# Fitting a minibinder to a beech Ku domain

The site poses a problem of mixed chemistry: its helices display oily side chains right beside charged and polar ones. A binder must cover the former without burying the latter unpartnered. The target is a Ku C-terminal domain-containing protein from Fagus sylvatica, possibly just one domain of it.

Target sequence: MNSNNNEEGMDSCKERGLVLFKKIQERLSSGEAYLEFLELVHLHSSEEIELEPVLDFVRQSCGTGLADELRDFAEFCQTKLNKDTEEEGPKHDSVPKS

Starting binder: QQQQQEEEEELEELIEELKEEFRELLEELMEIFAELNSAGGGGDGDSSSSNWEMKERIEDIAAKMIELILLIRKLIRRKRRQ

The binder has 82 residues and meets the target with two helices. Each trial alters the working design, the best so far, and is compared with it. All structures and outcomes here are computed, and none is measured.

## Trial 1: K to D at position 55, Q to L at 82

Problem: What comes of reversing a charge in helix 2 and making the tail oilier?

Solution: The binder is predicted to bind better, and both swaps enter the working design. Neither position touches the target consistently, before or after, so the contacts leave the gain unexplained.

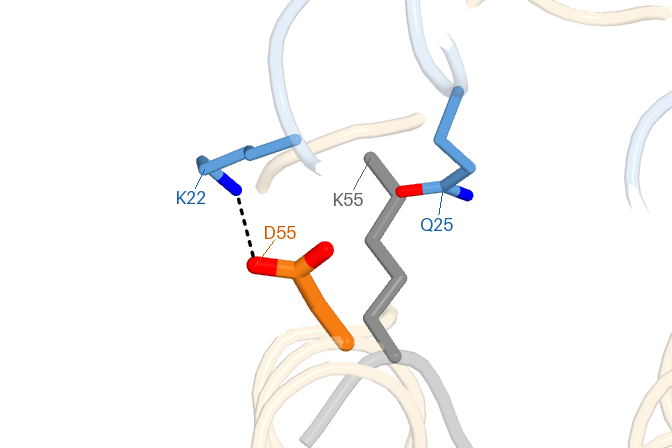
K to D at 55 near target K22 and Q25, with the old side chain gray, the new orange and target residues blue. In every panel, a dashed line is a polar contact in that particular model; the text counts only contacts that most of the models share.

## Trial 2: I to V at position 58, R to H at 77

Problem: How does helix 2 fare with these shorter side chains?

Solution: It makes a poorer predicted binder, so neither swap stays. V58 loses a faint contact with target Y34. Binder R77 hydrogen-bonds to target N82, whereas H77 bonds to T85 and rests against L81. Either change could be responsible.

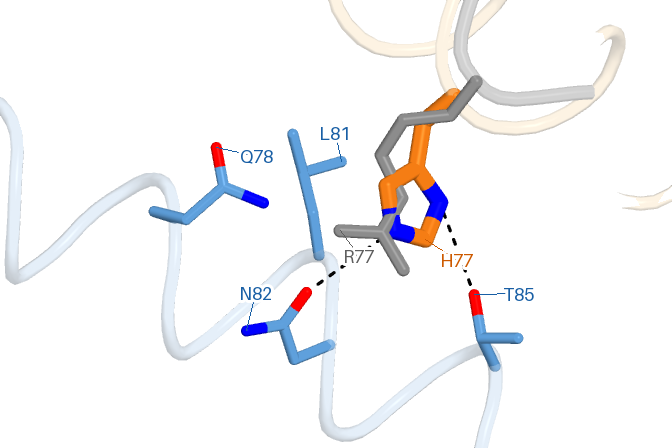
R to H at 77, with target Q78, L81, N82 and T85.

## Trial 3: L to Q at position 29, A to M at 63, M to F at 65

Problem: What if helix 1 gains an amide and helix 2 gains bulk?

Solution: By the model, this variant is less likely to bind, and it is dropped. Q29 still meets target L35 and adds Y34, M63 adds target K14, and F65 keeps target L38. A polar amide may suit that oily patch poorly, or the bulk may displace binder L70, which loses target C13.

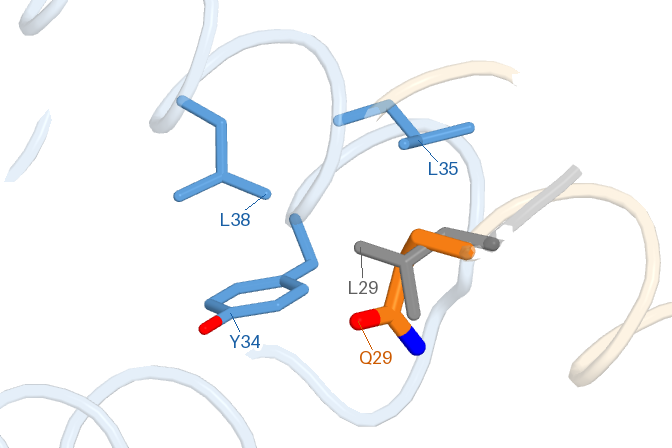
L to Q at 29, with target Y34, L35 and L38.

## Trial 4: I to H at position 58, R to L at 73, R to Y at 80

Problem: What follows when helix 2 trades two arginines and an isoleucine?

Solution: Predicted binding is far worse, and the swaps are discarded. Binder R73 had hydrogen-bonded to target Q78, which leucine cannot do, and R80 had paired with target E47. The model cannot place this variant reliably, so its new contacts are unknown.

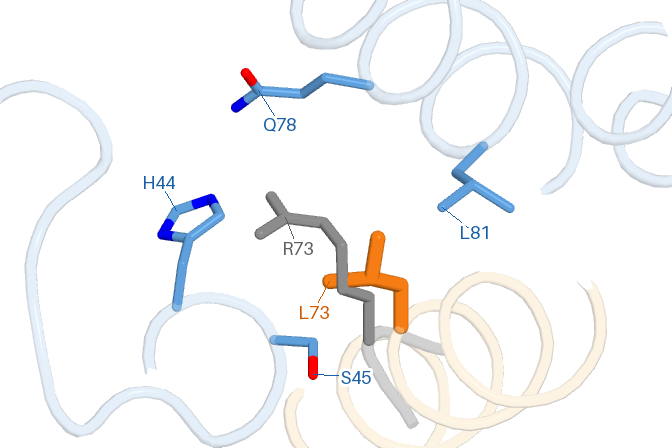
R to L at 73, with target H44, S45, Q78 and L81.

## Trial 5: F to M at position 33, R to N at 80

Problem: How do a flexible chain in helix 1 and an amide in helix 2 compare?

Solution: The variant is predicted to bind more weakly and is set aside. Binder F33 covers target G31, Y34 and L35, but M33 reaches only G31, suggesting that a flat ring fits better. N80 also gives up the salt bridge to target E47.

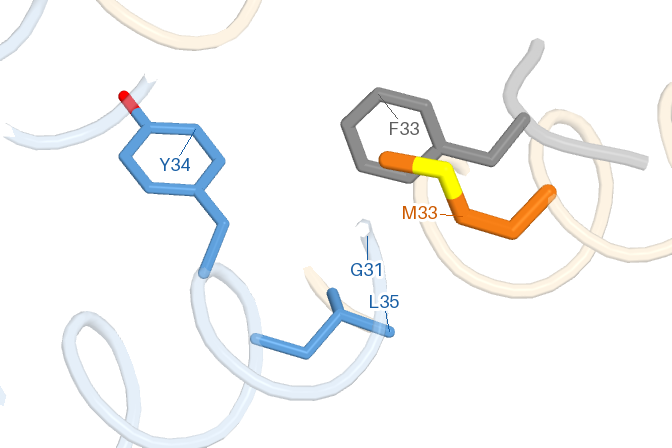
F to M at 33, with target G31, Y34 and L35.

## Trial 6: F to W at position 33, I to M at 58, R to K at 77

Problem: What happens when each swap stays within its chemical family?

Solution: This is a much poorer predicted binder, and nothing carries forward. K77 keeps the hydrogen bond to target N82, and M58 merely grazes target Q25. W33, like methionine, loses target Y34 and L35, so shape may matter more here than aromatic character.

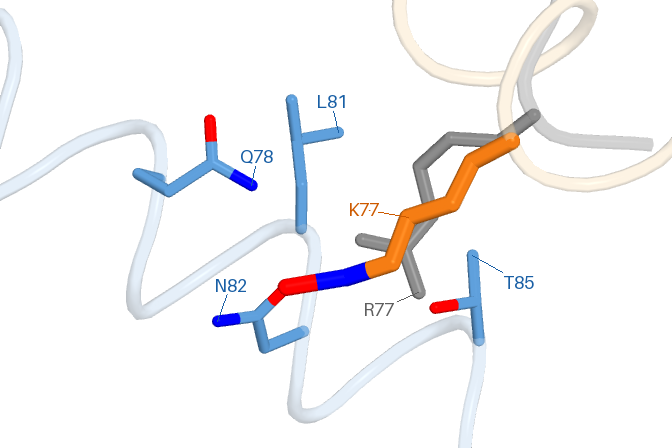
R to K at 77, with target Q78, L81, N82 and T85.

## Trial 7: D to S at position 55, E to D at 59, A to P at 62

Problem: How does helix 2 respond to shorter polar side chains and a proline?

Solution: The model rates it less likely to bind, so the working design stands. S55 stays clear of the target, while D59 trades contact with target L18 for a salt bridge to K22. P62 brushes target L18 and Y34 as alanine did, but it lacks a backbone hydrogen-bond donor and may strain the helix.

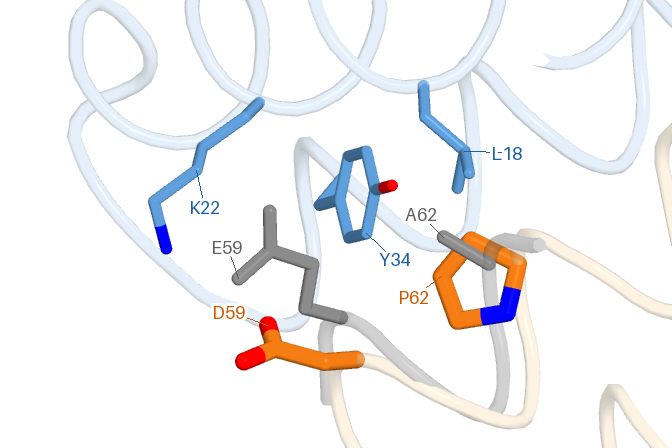
E to D at 59 and A to P at 62, with target L18, K22 and Y34.

## Trial 8: K to F at position 19, F to L at 22, E to H at 59

Problem: What if helix 1 moves its ring and helix 2 loses an acid?

Solution: The variant is predicted to bind far more weakly and is dropped. Binder K19 and F22 had both touched target H42, with K19 also pairing with E48, and binder E59 had met target L18. No trustworthy pose emerges to show which change matters.

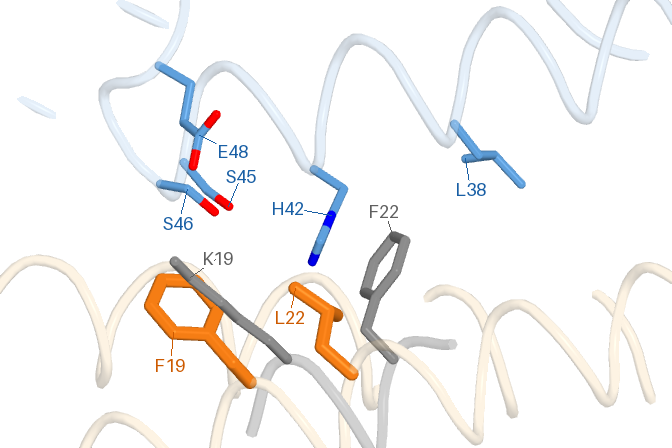
K to F at 19 and F to L at 22, with target L38, H42, S45, S46 and E48.

## Trial 9: L to F at position 70, K to Q at 74

Problem: What do a ring and an amide, a turn apart, do for helix 2?

Solution: They make binding far less likely, by the model, and are discarded. F70 keeps leucine's target partners M10, C13 and C77 and adds K14 and F73, while Q74 shifts from target L81 to M10. Meanwhile binder L26 loses target L38 and I66 loses G17, as though the ring props the surfaces apart.

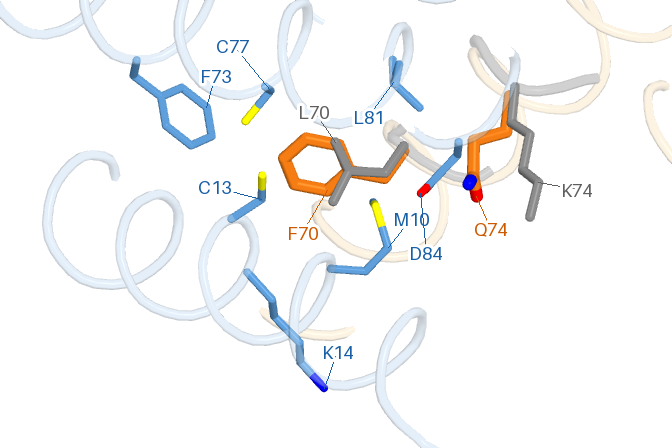
L to F at 70 and K to Q at 74, with target M10, C13, K14, F73, C77 and L81.

## Trial 10: M to R at position 30, E to Q at 59, A to G at 63

Problem: What if helix 1 gains a charge while helix 2 sheds a charge and a methyl group?

Solution: The binder is predicted to bind more tightly, and all three swaps join the working design. R30 keeps methionine's contact with target L35 and adds a salt bridge to E39, plausibly serving oily and acidic neighbours at once. Q59 moves from target L18 to K22, and G63 only skims K14 and L18. Their separate contributions are unknown.

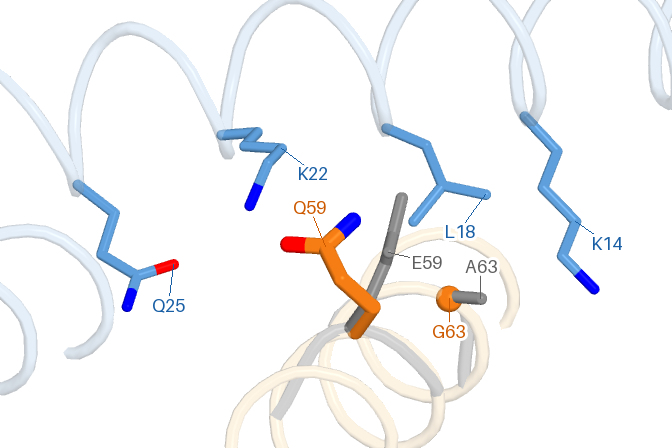
E to Q at 59 and A to G at 63, with target K14, L18, K22 and Q25.

## Trial 11: I to T at position 66, I to F at 69

Problem: What comes of shrinking one helix 2 isoleucine and enlarging another?

Solution: The result is a far poorer predicted binder and is not kept. Binder I66 spans target K14, G17, L18 and F21, but T66 retains only K14, probably being too small and polar. F69 keeps target V41 and S45 and adds F73, so crowding is also possible.

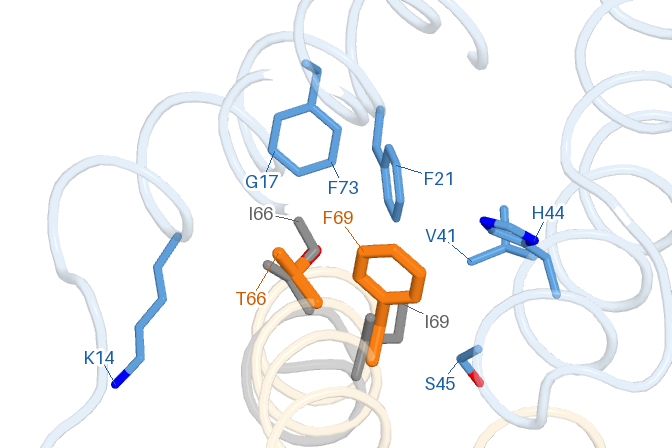
I to T at 66 and I to F at 69, with target K14, G17, F21, V41, S45 and F73.

## Trial 12: G to A at position 63, I to V at 66, L to G at 82

Problem: How does shifting a little bulk within helix 2 and trimming the tail turn out?

Solution: The variant is predicted to bind worse and is dropped. A63 settles against target L18, but V66 loses that residue, and binder D55 loses a salt bridge it had formed with target K22. Position 82 remains out of contact. Valine may underfill isoleucine's space.

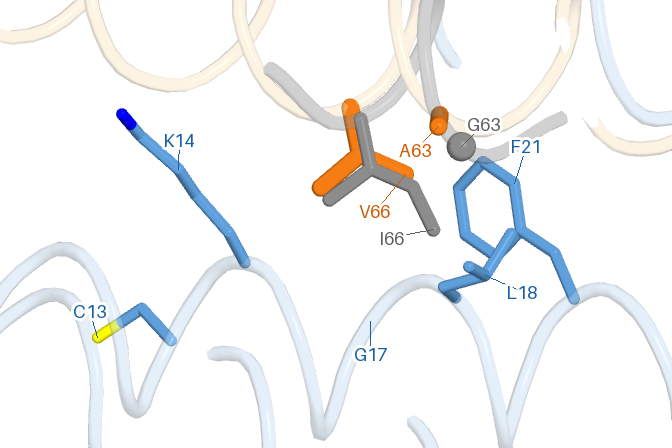
I to V at 66 and G to A at 63, with target K14, G17, L18 and F21.

## Trial 13: F to R at position 22, M to V at 65, I to T at 66

Problem: What if helix 1 swaps a ring for a charge and helix 2 slims down?

Solution: Binding becomes much less likely, by the model, and the working design stays. Binder F22 had covered target H42, M65 had met L38, and I66 had lain against G17, L18 and F21. Losing that nonpolar cover may explain the fall, but the new pose is too uncertain to read.

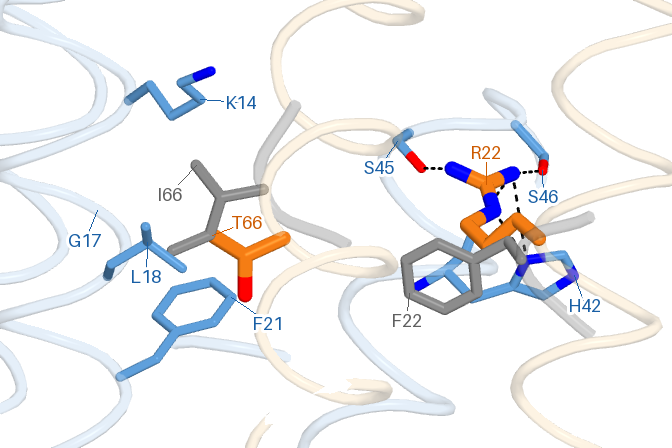
I to T at 66 and F to R at 22, with target K14, G17, L18, F21 and H42.

## Trial 14: I to F at position 66, K to Y at 74

Problem: How does helix 2 fare with two added rings?

Solution: It is predicted to bind far worse, so both swaps go. F66 gains target C13 and F73 but loses L18, and binder L70 loses C13. Y74 leans on target L81, which lysine only grazed. The ring at 66 may be crowding its neighbour out.

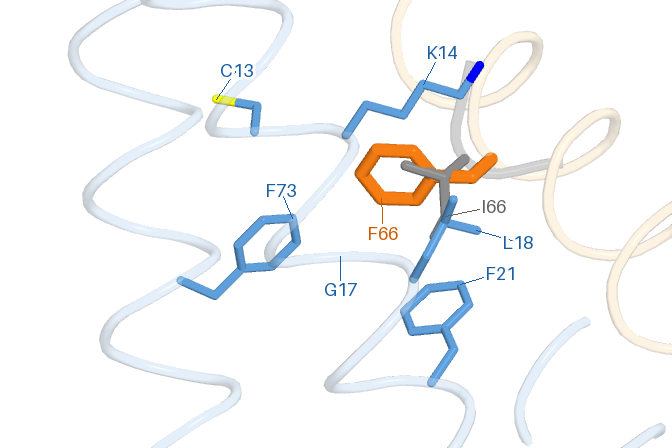
I to F at 66, with target C13, K14, G17, L18, F21 and F73.

## Trial 15: K to L at position 19, I to V at 69, R to T at 80

Problem: What follows from removing a charge from each helix and shortening an isoleucine?

Solution: Predicted binding is about the same, and the working design is retained. L19 keeps target S46 and makes a backbone hydrogen bond with H42. V69 loses target V41, and T80 abandons target E47. That salt bridge seems dispensable, unless other changes compensate.

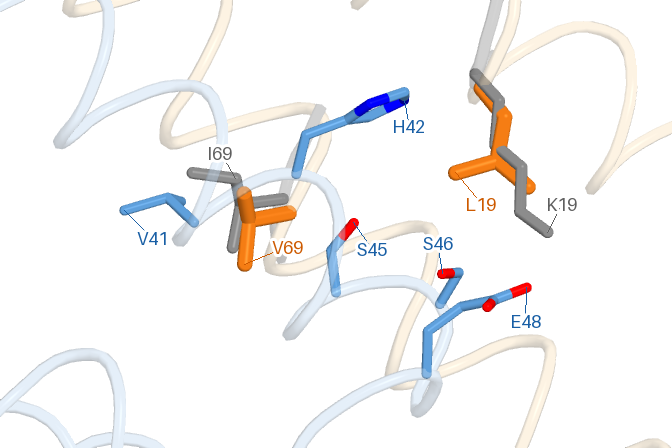
K to L at 19 and I to V at 69, with target V41, H42, S45, S46 and E48.

## Trial 16: Q to R at position 4, R to Y at 23, S to A at 38

Problem: What do three swaps spread along helix 1 bring?

Solution: They give a better predicted binder and are all adopted. Binder R23 only brushed target H42, whereas Y23 lies against H42 and E39 and hydrogen-bonds to E39. Neighbouring binder F22 gains target L38 and E39. Tyrosine is the likeliest contributor, though R4 and A38, both out of contact, could help indirectly.

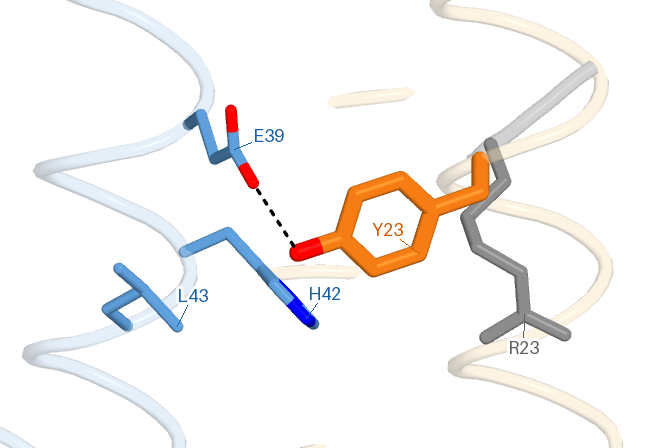
R to Y at 23, with target E39, H42 and L43.

## Trial 17: L to K at position 26, L to R at 71, R to I at 77

Problem: What if two leucines, one per helix, turn basic and an arginine turns oily?

Solution: The variant is about as likely to bind, by the model, and is not adopted. K26 keeps target L35 but trades L38 for a salt bridge to E39, and R71 newly reaches target M10. I77 exchanges the hydrogen bond to target N82 for contact with L81 and T85. Gains and losses may cancel.

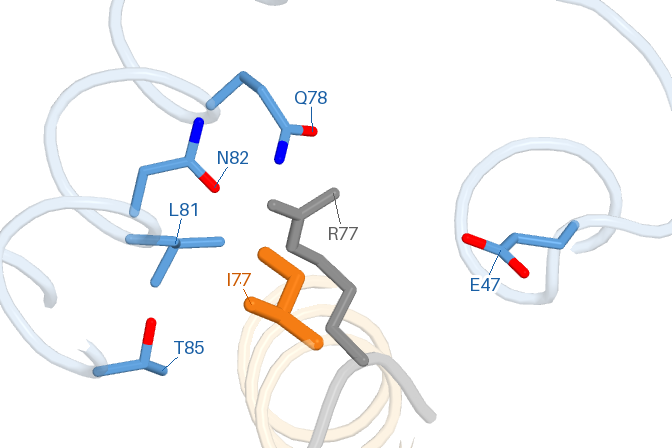
R to I at 77, with target E47, Q78, L81, N82 and T85.

## Trial 18: R to K at position 73, R to I at 77, R to K at 78

Problem: How does helix 2 respond to replacing three arginines?

Solution: Predicted binding hardly changes, and the working design stands. K73 keeps target Q78 and L81 but loses S45 and the hydrogen bond to the H44 backbone. I77 touches target T85, and K78 loses a faint contact with target E88. The bond to target N82 again looks optional.

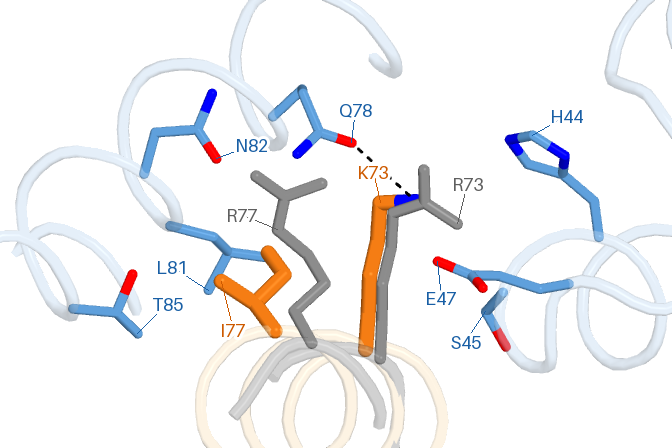
R to K at 73 and R to I at 77, with target H44, S45, Q78, L81, N82 and T85.

## The final design

The best design comes from trial 16 and also carries the swaps of trials 1 and 10. It is predicted to bind far better than the start, with a confidently modelled interface.

Final binder: QQQRQEEEEELEELIEELKEEFYELLEELREIFAELNAAGGGGDGDSSSSNWEMDERIQDIAGKMIELILLIRKLIRRKRRL

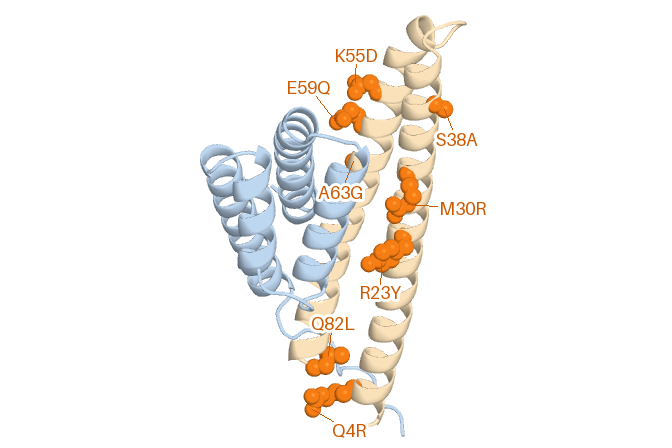
The final complex, with the target pale blue, the binder pale orange and side chains that differ from the start as orange spheres.

## What this target wants

Because the swaps come in groups, these preferences are inferences. The predictions favor a closely fitted nonpolar core: binder I66 against target G17, L18 and F21, L70 against M10, C13 and C77, and F33 over G31, Y34 and L35. Binder F22, L29 and M65 extend that cover across target L35, L38 and H42.

Around the core, they favor side chains that both cover surface and make polar bonds. Binder Y23 engages target E39 and H42, and R30 lies against target L35 while pairing with an acid, E32 in the final model. Binder D55 and Q59 meet target K22, and position 73 appears to want a long basic side chain that reaches target Q78. Positions 19, 26, 77 and 80 look more tolerant.

The predictions discourage resizing the side chain at 66, adding a ring at 69 or 70, replacing the phenylalanines at 22 and 33, and putting proline inside helix 2. Extra contacts from a bulkier residue are no reason to keep it if its neighbours lose theirs.